Biochemist: This helical face of the flagellar secretion chaperone FliS, from Bacillota, mixes greasy side chains with acidic and basic ones. How does a nanobody cover the former without burying the charges unpaired?

The target: MAINNPYQQYKQNSINTATPAELTLMLYNGAIKFSLMAKMAMEEKNIEKTNEAILRAQAIVQELNMTLNMDYEISKEFRALYTFVLEKLLDANIQKKTSIIDDEVMPILEGMRDNWKLAIEEAKKPAGVQNVGSANAGV

The starting nanobody: QVQLQESGGGLVQAGGSLRLSCAVSGITLSLLSVYWYRQAPGKQRELVAIILPNDDILYADSAKGRFTISRDNTKNTVYLQMDNLKPEDTAVYYCNARYLGQQYWGQGTQVTVSS

Co-folded model of the target and the binder:
Amino acid sequence: MAINNPYQQYKQNSINTATPAELTLMLYNGAIKFSLMAKMAMEEKNIEKTNEAILRAQAIVQELNMTLNMDYEISKEFRALYTFVLEKLLDANIQKKTSIIDDEVMPILEGMRDNWKLAIEEAKKPAGVQNVGSANAGV
Amino acid sequence: QVQLQESGGGLVQAGGSLRLSCAVSGITLSLLSVYWYRQAPGKQRELVAIILPNDDILYADSAKGRFTISRDNTKNTVYLQMDNLKPEDTAVYYCNARYLGQQYWGQGTQVTVSS
């Protein structure tokens, strides 16, 4: 019989109440973190840490890719970006080149994270603004 | 526009401490990824520490246990606390911020650790 720990249930409820948009932001933050860990491990010439960090970054980007809602036209562009990032993480790991992370991986991930964060903050603004520019409304 | 200004460098004896500051203007700090780099004479610039917008922190092995990165959003400033300094920490230290595909650099602050 499991003993109900109120502290653990409080933590679990906080995670379970994160919005889908906030969960996506957490995935971007994770992908960025592990990509940077891979860069640092490459600079230290630590092959084992590099491989581990690359695989973790790829798993997160793959999760982002697999959870795309393809009902939206923009999701085709997101899939292309995620697929490119997955390929470049592999290339960086095979070649052990930090410049691939700096020049090709990070601009995409940070750009997507930053734009996603802006979208979340815009959605938190006070009520009274209609979303008249949505794709469904404009067609 | 976005500007970064480092301060807090100087001369310190081995074993001493310094706190570097990176003051950010023109943008809210909480939106930024902020990187500390250093470059010693004749060496390539190397990454020292990172703080991400969600407060995730990463350290290079050379900095772990001795350096602490932090930020104060009310002062729009990132800090690098450097303890137990060694002569090999002698370098120009740079802060770098990234936002929406743009990079911003400070001018650098010299840290010199005497033996």

Structural biologist: All structures and outcomes here come from computer prediction, with no assay behind them. Numbering runs sequentially along each chain, without an antibody scheme, and every replacement is in the binder.

Biochemist: Is predicted binding better after P to R at position 53 and R to H at position 98, or not?

Structural biologist: Not; it's predicted to be far worse. In CDR2, P53 rests against target R113, whereas R53 pairs with target D114 but brings positive charge beside R113. In CDR3, H98 keeps the contact with target E110 and adds a hydrogen bond. The binder shifts, and its S33 loses a hydrogen bond to R113. Neither replacement can be blamed separately.

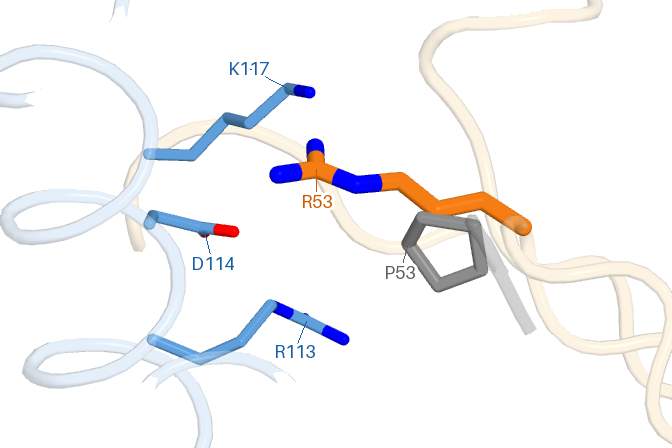
P to R at position 53 near target R113 and D114, with the old side chain gray, the new orange and target residues blue. Each close-up shows one of several predicted models, with close polar atoms joined by dashes; some don't hold up in repeat predictions, and the text doesn't count them.

Biochemist: Compare S to T at position 33 plus L to I at position 52 with the current lead, still the starting design. Which should bind more tightly?

Structural biologist: The variant, by prediction, so both replacements carry forward. In CDR1, T33 preserves the hydrogen bond to target R113. In CDR2, I52 touches target N29 and K33, where leucine touches I32 and K33. Binder D56 also gains a salt bridge to K33. Branching near the backbone may help seat these loops.

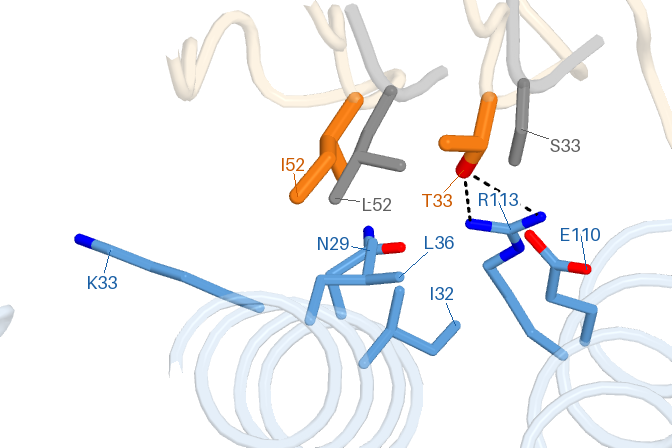
S to T at position 33 and L to I at position 52, near target N29, K33 and R113.

Biochemist: I only have budget for improvements. Does I to R at position 52 with Y to V at position 99 qualify?

Structural biologist: It doesn't; predicted binding drops steeply. In the current lead, I52 meets target N29 and K33, and CDR3's Y99 meets target D114. The variant can't be placed reliably, so repulsion between the new arginine and K33 is only a guess.

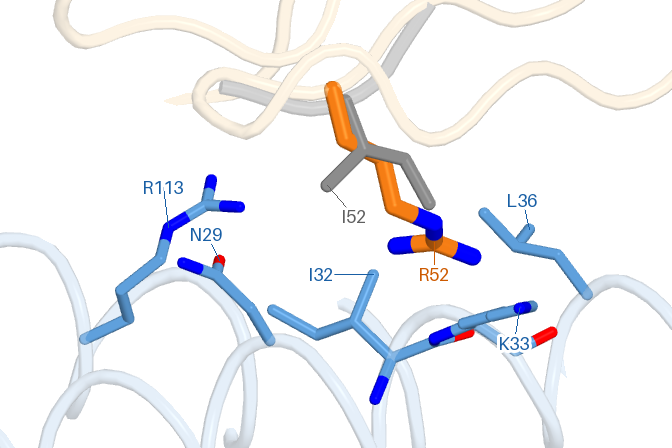
I to R at position 52, overlaid on the earlier pose near target N29 and K33.

Biochemist: Does Y to W at position 35 with Y to P at position 99 improve binding, or not?

Structural biologist: No, the prediction is much worse. CDR1's Y35 lies against target L36 and hydrogen-bonds to target E110, while binder Y99 touches target D114. No dependable arrangement emerges for the variant. Tryptophan lacks the hydroxyl and proline constrains the backbone; either could matter.

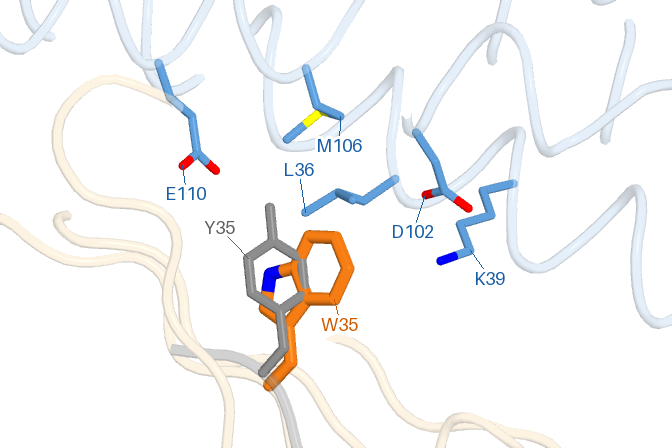
Y to W at position 35, near target L36, K39 and E110.

Biochemist: Which binds more tightly, the current lead or D to W at position 56?

Structural biologist: The current lead, by a wide predicted margin. CDR2's D56 forms a salt bridge with target K33. Tryptophan spreads over target Y10, N29, G30 and K33 but cannot pair charges, and binder Y37 loses its hydrogen bond to target K39. Broader contact apparently fails to repay those losses.

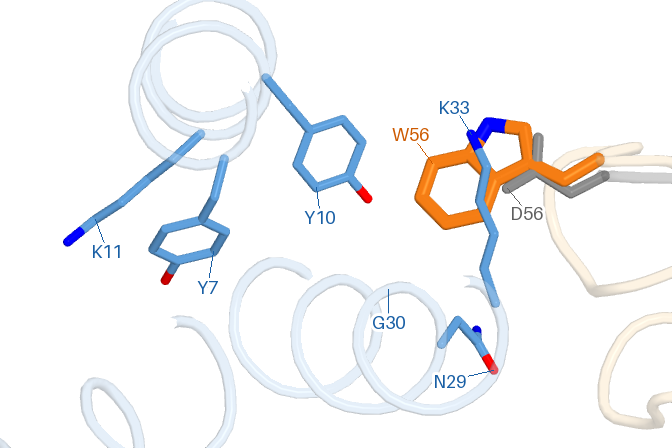
D to W at position 56, near target Y10, N29, G30 and K33.

Biochemist: Does Y to L at position 35 with D to Y at position 56 earn a place in my budget?

Structural biologist: It doesn't; computed binding falls sharply. Leucine can't make Y35's hydrogen bond to target E110, and tyrosine can't make D56's salt bridge to target K33. That plausibly matters, though the variant's placement is too uncertain to describe new contacts.

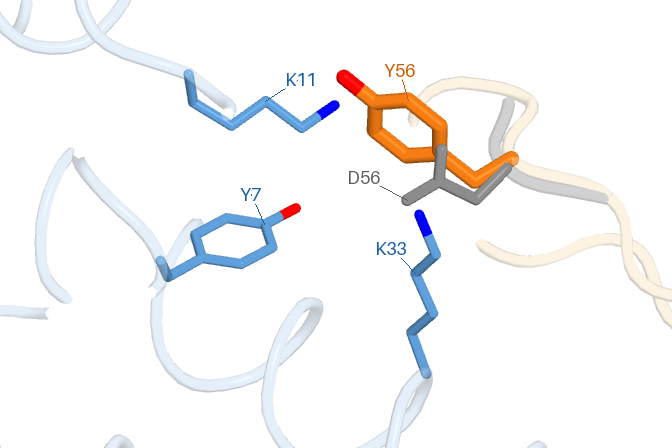
D to Y at position 56, overlaid on the earlier pose near target Y7, K11 and K33.

Biochemist: Is binding better after I to V at position 50 and L to T at position 58?

Structural biologist: No, it's predicted to be worse. These CDR2 residues cover the target's hydrophobic patch. V50 still touches L36 there, but T58 keeps only M37 and M40, losing L36. Smaller side chains probably cover it less well, despite a new salt bridge between binder D61 and target K49.

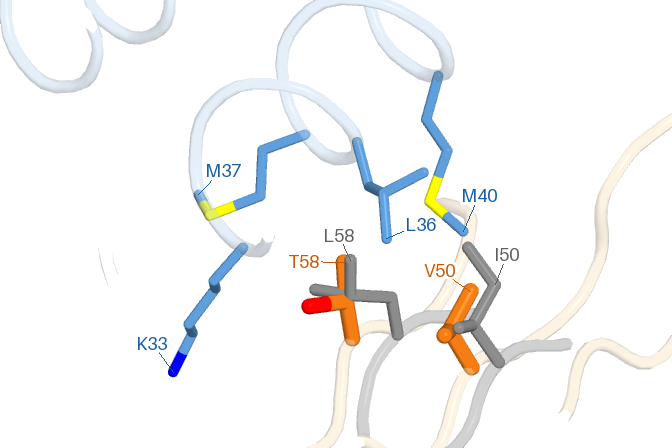
I to V at position 50 and L to T at position 58, near target L36, M37 and M40.

Biochemist: Compare P to R at position 53, alone, with the current lead. Which is tighter?

Structural biologist: The variant is predicted to be, and becomes the current lead. Proline's contact with target R113 gives way to packing against target E110 and a salt bridge with target D114. The binder shifts, losing the hydrogen bonds from its T33 and Y35, yet the gains seem to outweigh both that and R113's nearby charge. The first round's result may therefore reflect H98, or the different residues at 33 and 52.

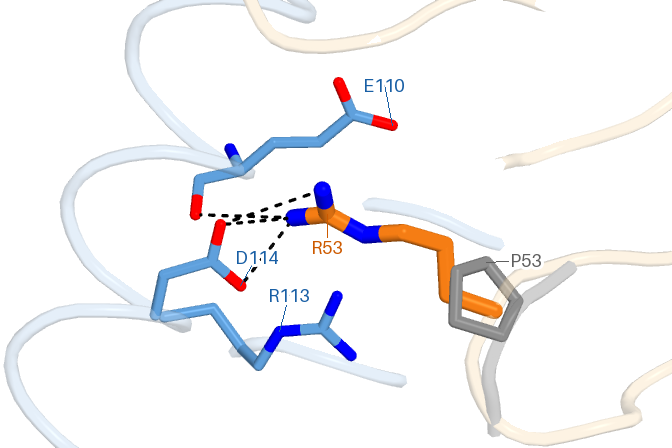
P to R at position 53 near target E110, R113 and D114, with the old binder overlaid on the new pose.

Biochemist: Does I to F at position 52 qualify for funding?

Structural biologist: It doesn't; expected binding is far lower. I52 now sits against target K33 and L36. A rigid ring may crowd that spot, but there is no trustworthy placement to confirm it.

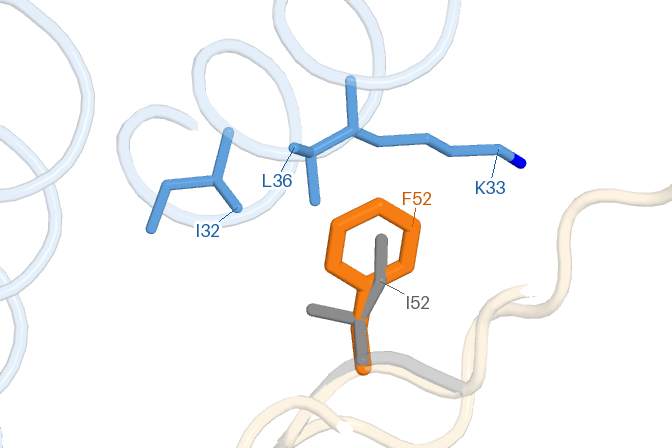
I to F at position 52, overlaid on the earlier pose near target I32, K33 and L36.

Biochemist: Is binding better after R to P at position 98, or not?

Structural biologist: Not; it's modelled as much worse. R98 now forms a salt bridge with target D102, while proline makes no consistent target contact. Binder L100 also stops packing against target E110. Lost charge pairing and a distorted CDR3 are both plausible causes.

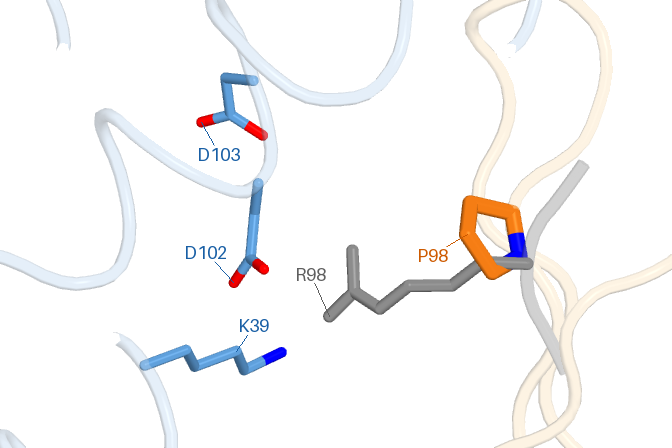
R to P at position 98, near target K39, D102 and D103.

Biochemist: Set I to D at position 50 plus R to Y at position 53 against the current lead. Which holds more tightly?

Structural biologist: The current lead is predicted to, by far. Its I50 covers target L36 and M40, and its R53 pairs with target D114. The variant finds no convincing position, perhaps because it puts charge against a greasy patch while removing a salt bridge.

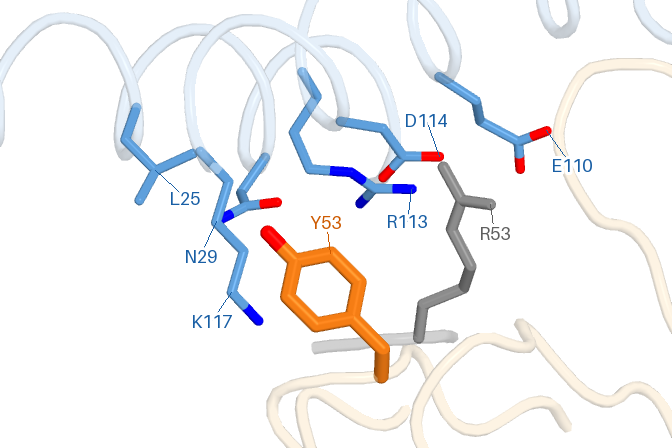
R to Y at position 53, near target E110, R113 and D114.

Biochemist: Is Y to W at position 35 with R to G at position 98 worth my budget?

Structural biologist: No, predicted binding plunges. Y35 lies against target L36 and K39, and R98 pairs with target D102. Glycine removes that pairing and tryptophan adds bulk, but the variant's contacts are too uncertain to settle the cause.

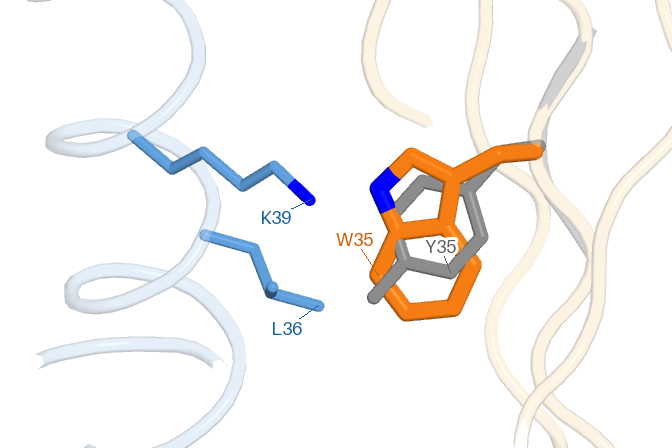
Y to W at position 35, overlaid on the earlier pose near target L36 and K39.

Biochemist: Is binding better after R to K at position 53 and L to M at position 58, or not?

Structural biologist: Better, yes, in the prediction, and both carry forward. K53 keeps the salt bridge to target D114 and leans on target R113 instead of E110. M58 still covers target L36, M37 and M40 but leaves K33. Binder Y99 gains contact with E110 and a hydrogen bond to D114. The fit may be easier, though neither replacement earns separate credit.

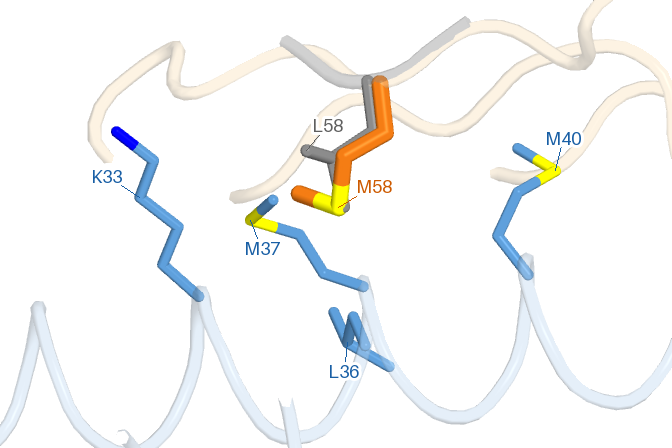
L to M at position 58, near target K33, L36, M37 and M40.

Biochemist: Which is tighter, K to Y at position 53 or the current lead?

Structural biologist: The current lead, by a large computed margin. Tyrosine hydrogen-bonds to target N29 and touches target R113 and K117, but gives up lysine's salt bridge to D114. The binder shifts, and its R98 stops packing against target D102. Charge pairing seems more valuable here than added surface.

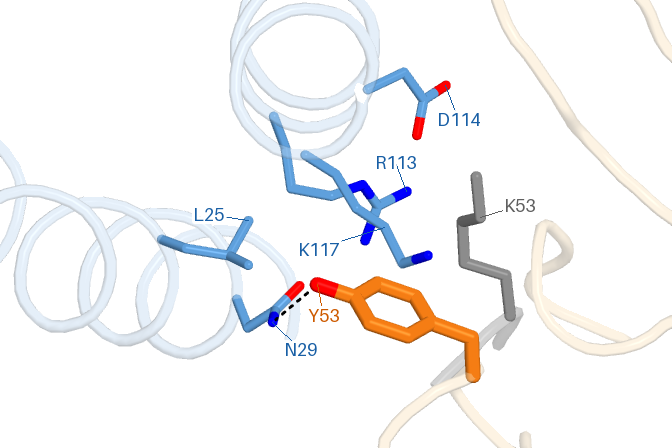
K to Y at position 53, near target N29, R113, D114 and K117.

Biochemist: Does Y to R at position 35 with L to N at position 100 qualify?

Structural biologist: It doesn't; modelled binding falls a long way. R35 keeps target L36 and pairs with target E110, but loses tyrosine's contact with target K39. In CDR3, L100 touches E110 and hydrogen-bonds to it through the backbone, whereas N100 merely grazes target D114. The binder shifts, and the new salt bridge apparently can't compensate.

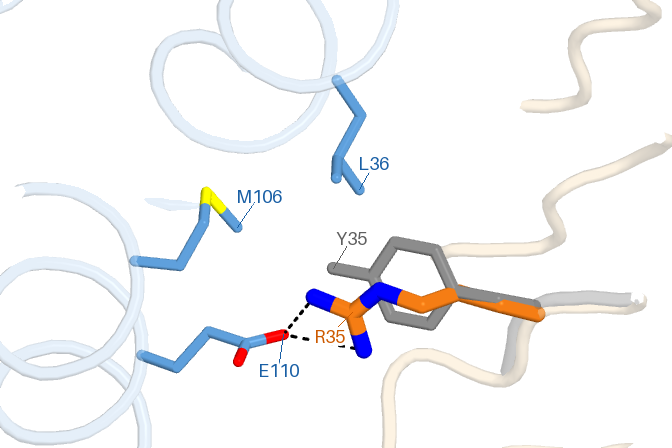
Y to R at position 35 near target L36, M106 and E110, with the old binder overlaid on the new pose.

Biochemist: Is binding better after I to M at position 50 and R to K at position 98?

Structural biologist: No, it's predicted to be far worse. M50 keeps target L36 but loses target M40. R98 pairs with target D102 and D103, while lysine reaches only D102. Arginine's broad charged group may suit adjacent acids, though this round doesn't isolate it.

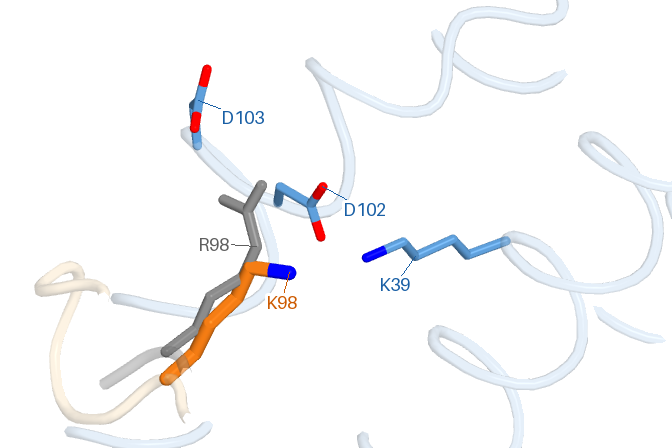
R to K at position 98, near target K39, D102 and D103.

Biochemist: Which design is best overall?

Structural biologist: The one carrying T33, I52, K53 and M58, predicted to bind far better than the start: QVQLQESGGGLVQAGGSLRLSCAVSGITLSLLTVYWYRQAPGKQRELVAIIIKNDDIMYADSAKGRFTISRDNTKNTVYLQMDNLKPEDTAVYYCNARYLGQQYWGQGTQVTVSS

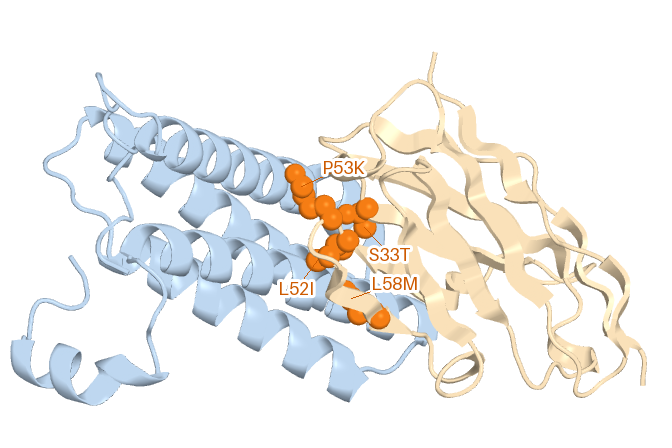
The final complex, with the target pale blue, the binder pale orange and side chains differing from the start as orange spheres.

Biochemist: So what does this target want?

Structural biologist: The predictions favor a hydrophobic center ringed by paired charges. Binder Y35, I50, M58 and framework L47 cover the target patch around L36, M37 and M40. At the rim, they favor lysine or arginine at binder position 53 for target D114, arginine at 98 for target D102 and D103, and aspartate at 56 beside target K33. Binder Y99 and L100 hold the target's E110 and D114 region.

They disfavor the aromatic replacements tried at 52, 53 and 56, and proline at 98. Shrinking the hydrophobic residues, making them polar, or replacing Y35 or Y99 also looks costly, though that evidence comes only from paired replacements.